Heavy- and light-chain replacements in an antibody Fv against an NTF2 family protein

Target, a nuclear transport factor 2 family protein from a Deltaproteobacteria bacterium: MSAHEELKRATDQILAAASKGDFGPLVTALDDEVEVFSEDVPYRFDGRESYLAFLQIAAAGAESTTISFHQSSCRAISETTGVINSYHRLAATPKGGGMPRVQCGRTTLVLAKRGSQWKIVSAHFSPLPKE
Starting antibody Fv, heavy chain (HC) then light chain (LC): VH: QVQLQQSGADLVRPGASVKLSCTASGFTFKIYSMHWVKQRPEQGLEWIGRIHPDDGKTKYAPKFQDKATLTADTSSNTAYLQLSSLTSEDTAVYYCGRNNFLDSWGQGTTLTVSS VL: DIVMTQSQKLMSTSVGDRVSITCKASQIIGYKLAWYQQKPGQSPKPLIYLASKRFTGVPDRFTGSGSGTDFTLTINNVQSDDLADYFCLQVDSFPFTFGAGTKLELK

Here is the predicted structure of the unmutated complex.
């Protein structure tokens, strides 16, 4: 299996689970030293521990959260490095019901192969431009 | 509901060791860092350290590095704080907390070290 | 170690007032600061994370602001239930460190 096929398989599993509200594969794929730019804060998160803590708090106010990815491109730049670019749609249903909050944006993931596993080493989430 | 249930109050003699527990429910224990905090009325709040339950890795504040040992048991969803060579300075309330932002706190365990 | 300074140890207020509690870090910590409320005999209650974001269930009258080294917790329309100790925590660097706290009481 080529690096491209491996990368695509690994990322497809992460993205498909997230679309069903299962973020376990994403959490497992985060490298310990991942760097993340989130849509919600102006500062970069340095490390899996810092980013995961933020995600866990942000999810606490929602009954469910899903994120779908659209028009994804998958590029293996080398045998051990790859890049994913997508548009995302995040939907969070508040506790107690009501209308889901929807947030659309752009996602870039950079992955590096660690042993037999593809790990997310950098992620960038940005909102769509406002009019 | 997220809950952190701590062990009951303890009275111990100087020189002994004690092991305090914090049992988690309502969340996936092994993926959250677990933290311990000491509180004394005149000394305020002091962060002791944290543990990652999935791999057992720890970080300690320097003043607690030779005093405290953090462990976790993912089969029972329980984090532990062991304090050694107890002195009167160890008399305090001890809290456990979840993740780096301490978004959930246990009810606290009062430890009294008295001769 | 990063020292977190809350210069006011005690603040007196009245119901309905607006109160601002400050916290200063000894070095730049960005937005990596949280605020907690503690009443006697109780564990701390989370209020604010990342300097300005409210934890779930925290009333809108609690707001956090600031970045870098200077941070403020503002309580609008103070209620009798808000009389407590308030302290900050930096989560930028190990060891994590708390401010000494600010007690809010009635005049």
């Amino acid at each position: 299996m080529s690096a491209h096929e491996e990368l695509k398989r690994a990322t497809d599993q992460i993205l498909a689970a997230a679309s069903k509200g299962d973020f376990g594969p994403l959490v497992t794929a985060l490298d310990d030293e991942v760097e993340v730019f989130s849509e919600d804060v102006p500062y970069r998160f340095d490390g899996r521990e810092s980013y995961l803590a933020f995600l866990q708090i942000a999810a606490a106010g929602a009954e469910s959260t899903t994120i779908s990815f659209h028009q994804s491109s998958c590029r293996a730049i080398s045998e051990t490095t790859g890049v994913i670019n997508s548009y995302h749609r995040l939907a969070a249903t508040p506790k107690g019901g009501g209308m889901p909050r929807v947030q659309c944006g752009r996602t870039t993931l950079v992955l590096a192969k660690r042993g037999s596993q593809w790990k997310i080493v950098s992620a960038h989430f940005s909102p769509l431009p406002k009019e | 509901q997220v809950q952190l249930q701590q062990s009951g109050a303890d009275l111990v003699r100087p020189g002994a060791s004690v092991k305090l527990s914090c049992t988690a429910s309502g969340f996936t224990f092994k993926i959250y860092s677990m933290h311990w905090v000491k509180q004394r009325p005149e000394q305020g709040l002091e962060w002791i350290g944290r543990i990652h339950p999935d791999d057992g890795k720890t970080k300690y504040a320097p003043k607690f590095q030779d005093k405290a040992t953090l462990t976790a048991d993912t089969s029972s969803n329980t984090a532990y704080l062991q304090l050694s060579s107890l002195t009167s300075e160890d008399t305090a309330v001890y809290y456990c907390g979840r993740n780096n932002f301490l978004d959930s706190w246990g009810q606290g365990t009062t430890l009294t070290v008295s001769s | 170690d990063i020292v977190m300074t809350q210069s006011q140890k005690l603040m007196s207020t009245s119901v309905g007032d607006r109160v601002s509690i400050t916290c200063k870090a000894s070095q730049i910590i960005g937005y990596k600061l949280a605020w907690y409320q503690q009443k006697p005999g109780q564990s701390p209650k989370p209020l604010i994370y990342l300097a300005s974001k409210r934890f779930t269930g925290v009333p809108d009258r609690f707001t956090g602001s600031g970045s870098g080294t200077d941070f403020t917790l503002t309580i609008n329309n103070v209620q009798s239930d808000d009389l407590a100790d308030y302290f900050c925590l930096q989560v930028d660097s190990f060891p994590f460190t708390f401010g000494a706290g600010t007690k809010l009481e009635l005049k």

Residues are numbered sequentially along each chain. The direction of every binding change here is a computational prediction, as are the structures, and no measurement confirms either. Whether any of these designs really binds is unknown.

The site combines a helical stretch of the target, Glu49 to Ile57, with loop residues Asp32 and Asp40 to Asp46. It offers greasy surface (Leu52, Ala53, Phe54, Ile57), an aromatic ring at Tyr43 and several acidic groups. In the starting model, HC Arg50 forms a salt bridge with target Glu49, HC Tyr32 lies against Gln56, and HC Phe101 covers Ala53 and Ile57. On the light chain, Tyr31 contacts Tyr43, Tyr49 and Phe55 reach Ile57, Leu50 sits on Phe45 and Phe54, and Lys53 hydrogen-bonds to the backbone of Asp40.

1. HC Y32S/N99S: a worse binder, by prediction. HC Tyr32 starts out against target Gln56, and HC Asn99 against Ala53. Ser32 still reaches Gln56 through a hydrogen bond, and Ser99 stays on Ala53. The likely cost is surface, since serine is much smaller than tyrosine. The starting design remains the running best.

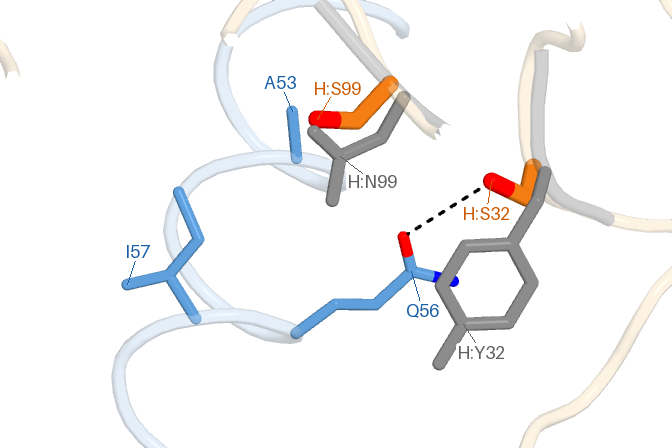
HC Y32S/N99S near target Ala53, Gln56 and Ile57, with the old side chains in gray, the new ones in orange and the target residues in blue. Here and below, any dashes link polar atoms that lie close in one sampled model; the discussion ignores those that don't recur across predictions.

2. Effect of HC I31A/LC Y31K on target engagement: strongly reduced relative to the running best, as modelled. HC Ile31 only grazes Leu52 and Gln56, whereas LC Tyr31 rests on Tyr43. The variant's interface is not predicted with confidence, so its new contacts are unknown. Trading an aromatic ring for a charged, flexible lysine beside Tyr43 may contribute. The starting design stays in place.

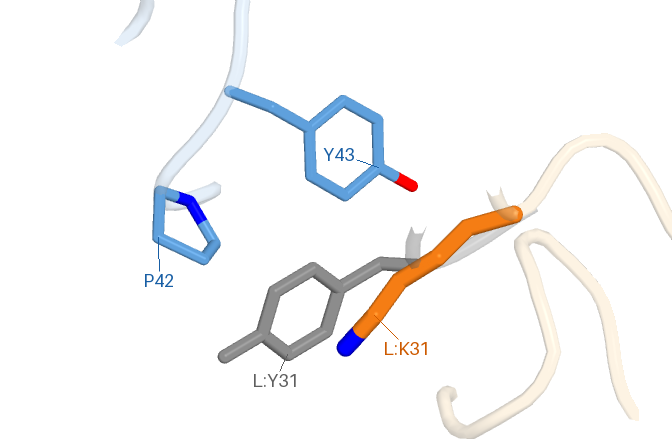
LC Y31K beside target Pro42 and Tyr43.

3. If LC G30F/K32M is introduced, the predicted verdict for binding is impairment, and a large one. Gly30 lies at the edge of target Tyr43, and Lys32 makes marginal contact with Arg44 and Asp46. Methionine removes a positive charge near Asp46, a plausible loss, but the model gives no reliable placement for either new side chain. Neither replacement is kept.

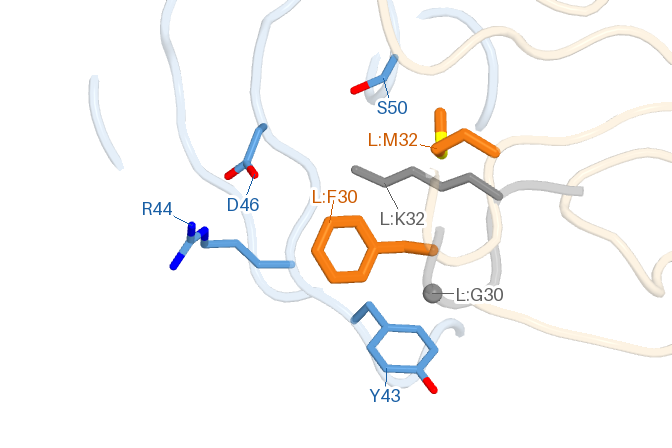
LC G30F/K32M with target Tyr43, Arg44, Asp46 and Ser50.

4. HC Y32F/F101R appears to impair binding to the target severely, according to the prediction. Tyr32 contacts Gln56, while Phe101 packs against Ala53 and Ile57. Arginine would bring a charge to that greasy patch, which probably disfavors it. The new pose is uncertain, and the pair does not reveal what losing the Tyr32 hydroxyl does alone. The running best is unchanged.

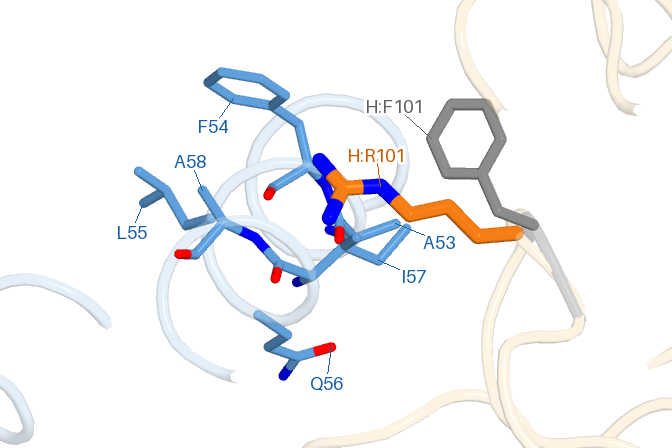
HC F101R laid onto the earlier design's pose, with target Ala53, Phe54, Leu55, Gln56, Ile57 and Ala58.

5. HC Y32K/LC Y49F: a much worse binder, by prediction. HC Tyr32 sits on Gln56 and LC Tyr49 on Ile57. Lysine gives up the aromatic surface at position 32, a possible reason for the drop, whereas phenylalanine keeps a ring at position 49. With no dependable model of the variant, the two effects cannot be separated. The starting design carries on.

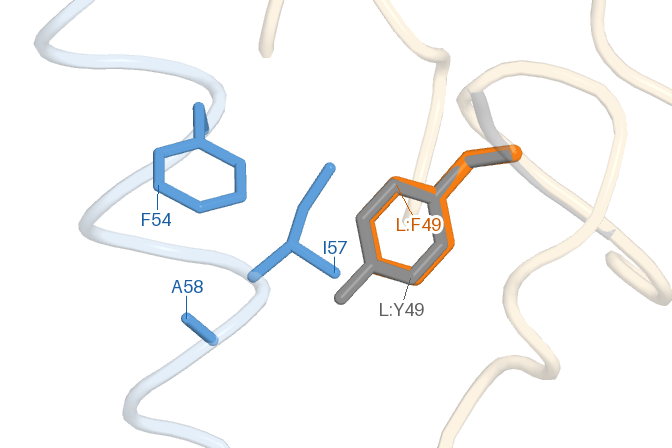
LC Y49F laid onto the earlier design's pose, near target Phe54, Ile57 and Ala58.

6. Effect of HC R50G/H52Y on target engagement: reduced relative to the running best, in the computed ranking. Both original residues contact target Glu49, and Arg50 also forms a salt bridge with it. Glycine has no side chain to replace that charge pairing, which likely hurts. Where Tyr52 settles is unclear. Both replacements are dropped.

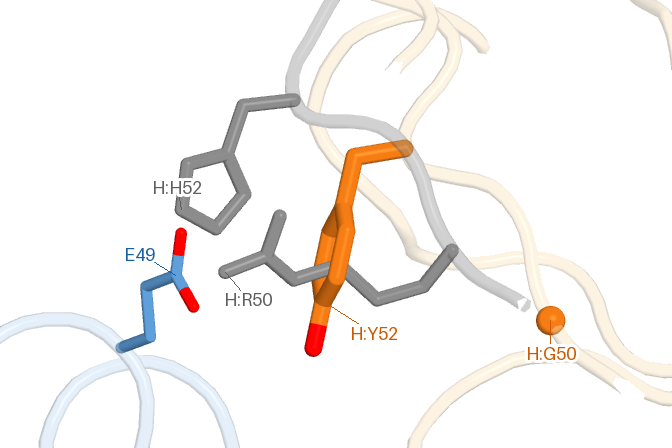
HC R50G/H52Y around target Glu49.

7. If HC Y32Q/R50N is introduced, the predicted verdict for binding is impairment. Tyr32 covers Gln56, and Arg50 pairs with Glu49. Asparagine is polar but neutral, so the salt bridge cannot form; that is a reasonable explanation, though the modelled interface is too uncertain to confirm it. The running best still has Tyr32 and Arg50.

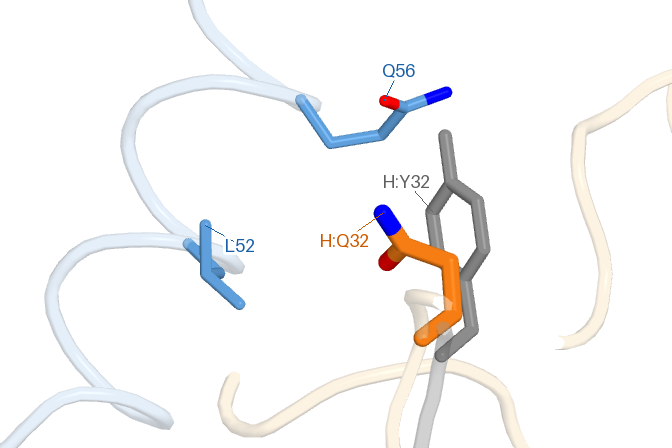
HC Y32Q with target Leu52 and Gln56.

8. HC R50E/K57Y appears to impair binding to the target, with a large predicted loss. Arg50 makes the salt bridge to Glu49, and Lys57 lies at the fringe of Asp32. Glu50 would set like charge against Glu49, probably a repulsive arrangement. The contacts actually made by the new residues are not resolved. The starting design is retained.

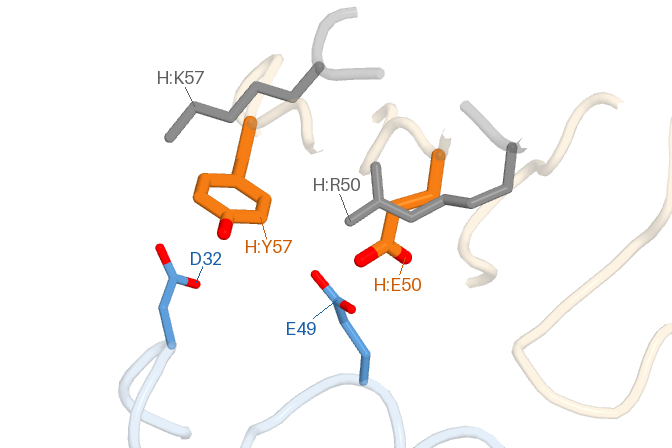
HC R50E/K57Y with target Asp32 and Glu49.

9. HC S33Y/LC Y31W: a far worse binder, by prediction. HC Ser33 has only a slight contact with Glu49, while LC Tyr31 packs on Tyr43. Both replacements are larger, and the added bulk may not fit, but no trustworthy pose exists to show a clash. Neither goes forward.

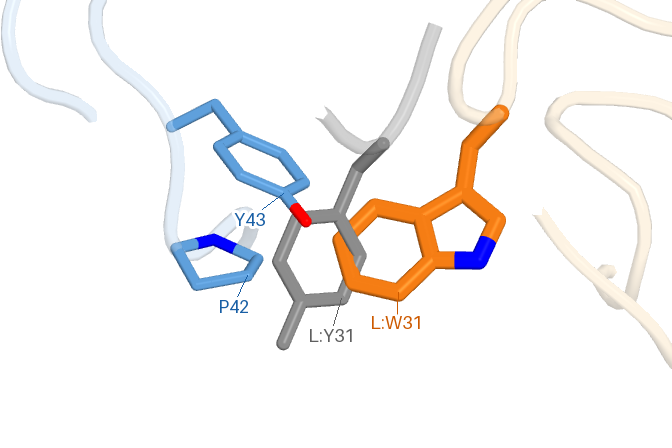
LC Y31W beside target Pro42 and Tyr43.

10. Effect of LC G30L/Y31H on target engagement: improved relative to the running best, as predicted. Gly30 merely skirts Tyr43, whereas Leu30 packs on it, and His31 maintains the contact that Tyr31 had. Extra nonpolar surface against Tyr43 is the likely benefit, even though HC Arg50 loses its packing on Glu49. The two replacements are not tested apart. Both are carried forward in the new running best.

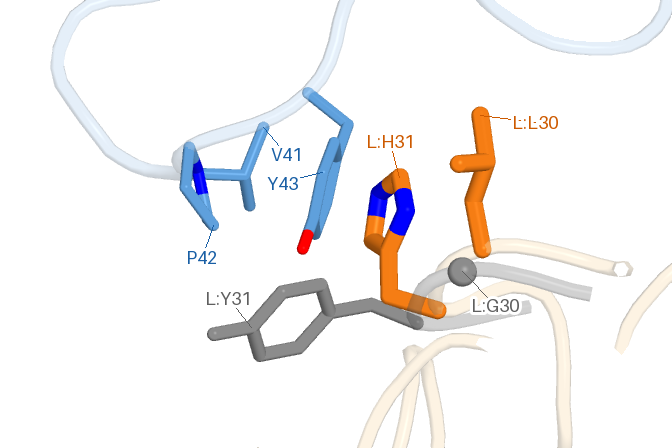
LC G30L/Y31H around target Val41, Pro42 and Tyr43.

11. If HC H52L/LC D92K is introduced, the predicted verdict for binding is improvement. HC His52 hydrogen-bonds to Glu49 in the running best; Leu52 packs on Glu49 instead. LC residue 92 has no steady target contact before or after, but changing it from negative to positive may suit a site rich in acidic groups. LC Lys32 also gains a hydrogen bond to the backbone of Arg44. Both replacements join the running best, with their shares unresolved.

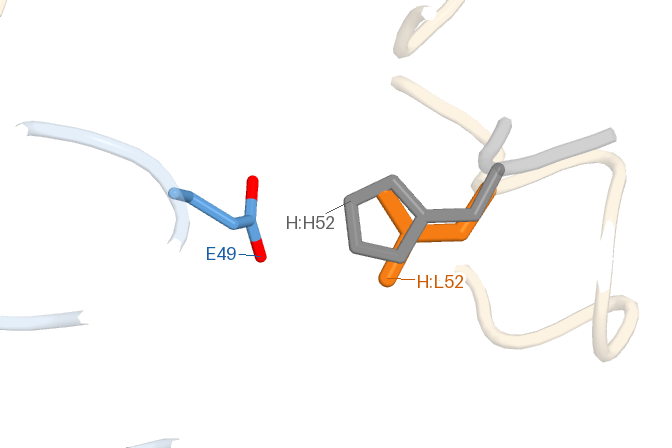
HC H52L at target Glu49.

12. HC N100F/D103E appears to improve binding to the target, according to the prediction. In the running best, Asn100 has only marginal contact with Glu49, Ser50 and Ala53; Phe100 packs on Glu49 and Ser50. Glu103 keeps Asp103's contact with Ile57. The larger surface of phenylalanine plausibly helps, though the pair is not separated. LC Lys53 additionally packs on Phe54. Both replacements are carried forward.

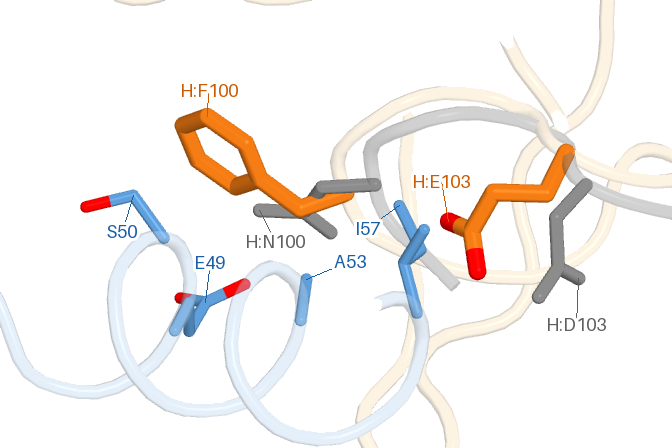
HC N100F/D103E with target Glu49, Ser50, Ala53 and Ile57.

13. HC N99D/E103K: a worse binder, by prediction. Asn99 packs on Ala53 and hydrogen-bonds to Gln56; Asp99 keeps only the packing. Glu103 packs on Ile57, where Lys103 has just a glancing contact. These weakened contacts probably outweigh a new one between HC Tyr32 and Leu52. HC Asp55 also comes near the like-charged Asp32. The running best keeps Asn99 and Glu103.

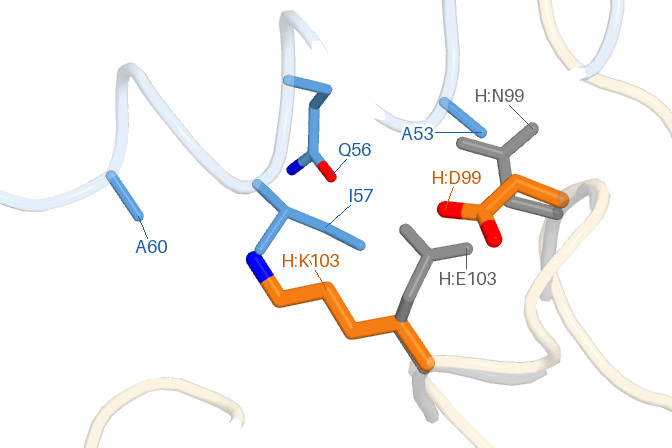
HC N99D/E103K with target Ala53, Gln56, Ile57 and Ala60.

14. Effect of HC Y32H/N99H on target engagement: reduced relative to the running best, in the computed ranking. His32 still packs on Gln56 and adds a hydrogen bond to it. His99 preserves the Ala53 and Gln56 contacts and adds Leu52. On contacts alone this variant should not lose, so the listed interactions do not explain the result. Neither histidine is retained.

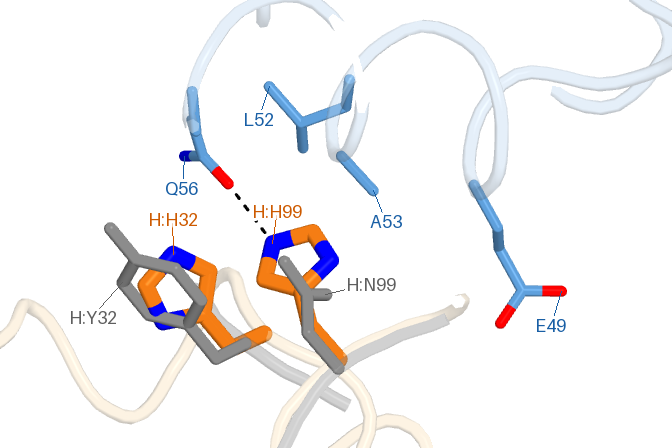
HC Y32H/N99H with target Glu49, Leu52, Ala53 and Gln56.

The overall best is therefore the design carrying LC G30L/Y31H/D92K and HC H52L/N100F/D103E, predicted to bind far better than the start, with a confidently modelled interface.

Best design, heavy chain then light chain: VH: QVQLQQSGADLVRPGASVKLSCTASGFTFKIYSMHWVKQRPEQGLEWIGRILPDDGKTKYAPKFQDKATLTADTSSNTAYLQLSSLTSEDTAVYYCGRNFFLESWGQGTTLTVSS VL: DIVMTQSQKLMSTSVGDRVSITCKASQIILHKLAWYQQKPGQSPKPLIYLASKRFTGVPDRFTGSGSGTDFTLTINNVQSDDLADYFCLQVKSFPFTFGAGTKLELK

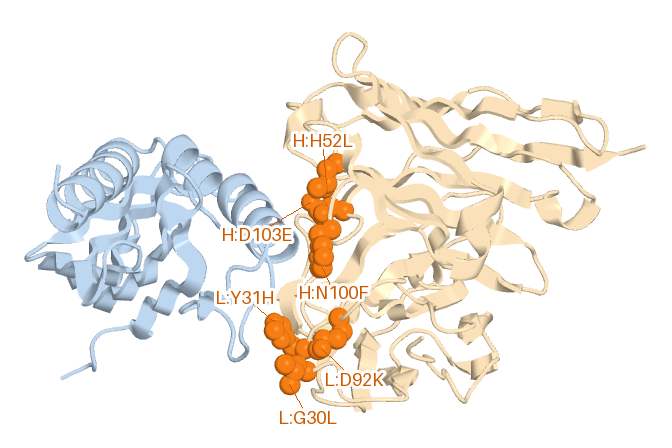
The whole final complex, with the target in pale blue, the binder in pale orange and the side chains that differ from the start as orange spheres.

What this target wants from a binder, as far as the predictions show, is a positive charge at Glu49 and well-fitted nonpolar or aromatic surface around it. HC Arg50 supplies the charge; glycine, asparagine and glutamate there all rank lower, each alongside a second replacement. HC Tyr32 is best left alone, since serine, phenylalanine, lysine, glutamine and histidine all accompany losses, never in isolation. HC Asn99 likewise outranks serine, aspartate and histidine in paired tests.

Around the helix, the predictions favor leucine at HC 52, phenylalanine at HC 100 and 101, and glutamate rather than lysine at HC 103. Arginine at HC 101 is a poor prospect beside Ala53 and Ile57. At Tyr43, the favored pair is LC Leu30 with His31; lysine or tryptophan at LC 31 is best avoided, as is phenylalanine at LC 30 when Lys32 is also lost. Keeping LC Lys32 and Tyr49 is the safer choice. Because every variant changes two residues, these preferences belong to combinations first and to single positions only tentatively.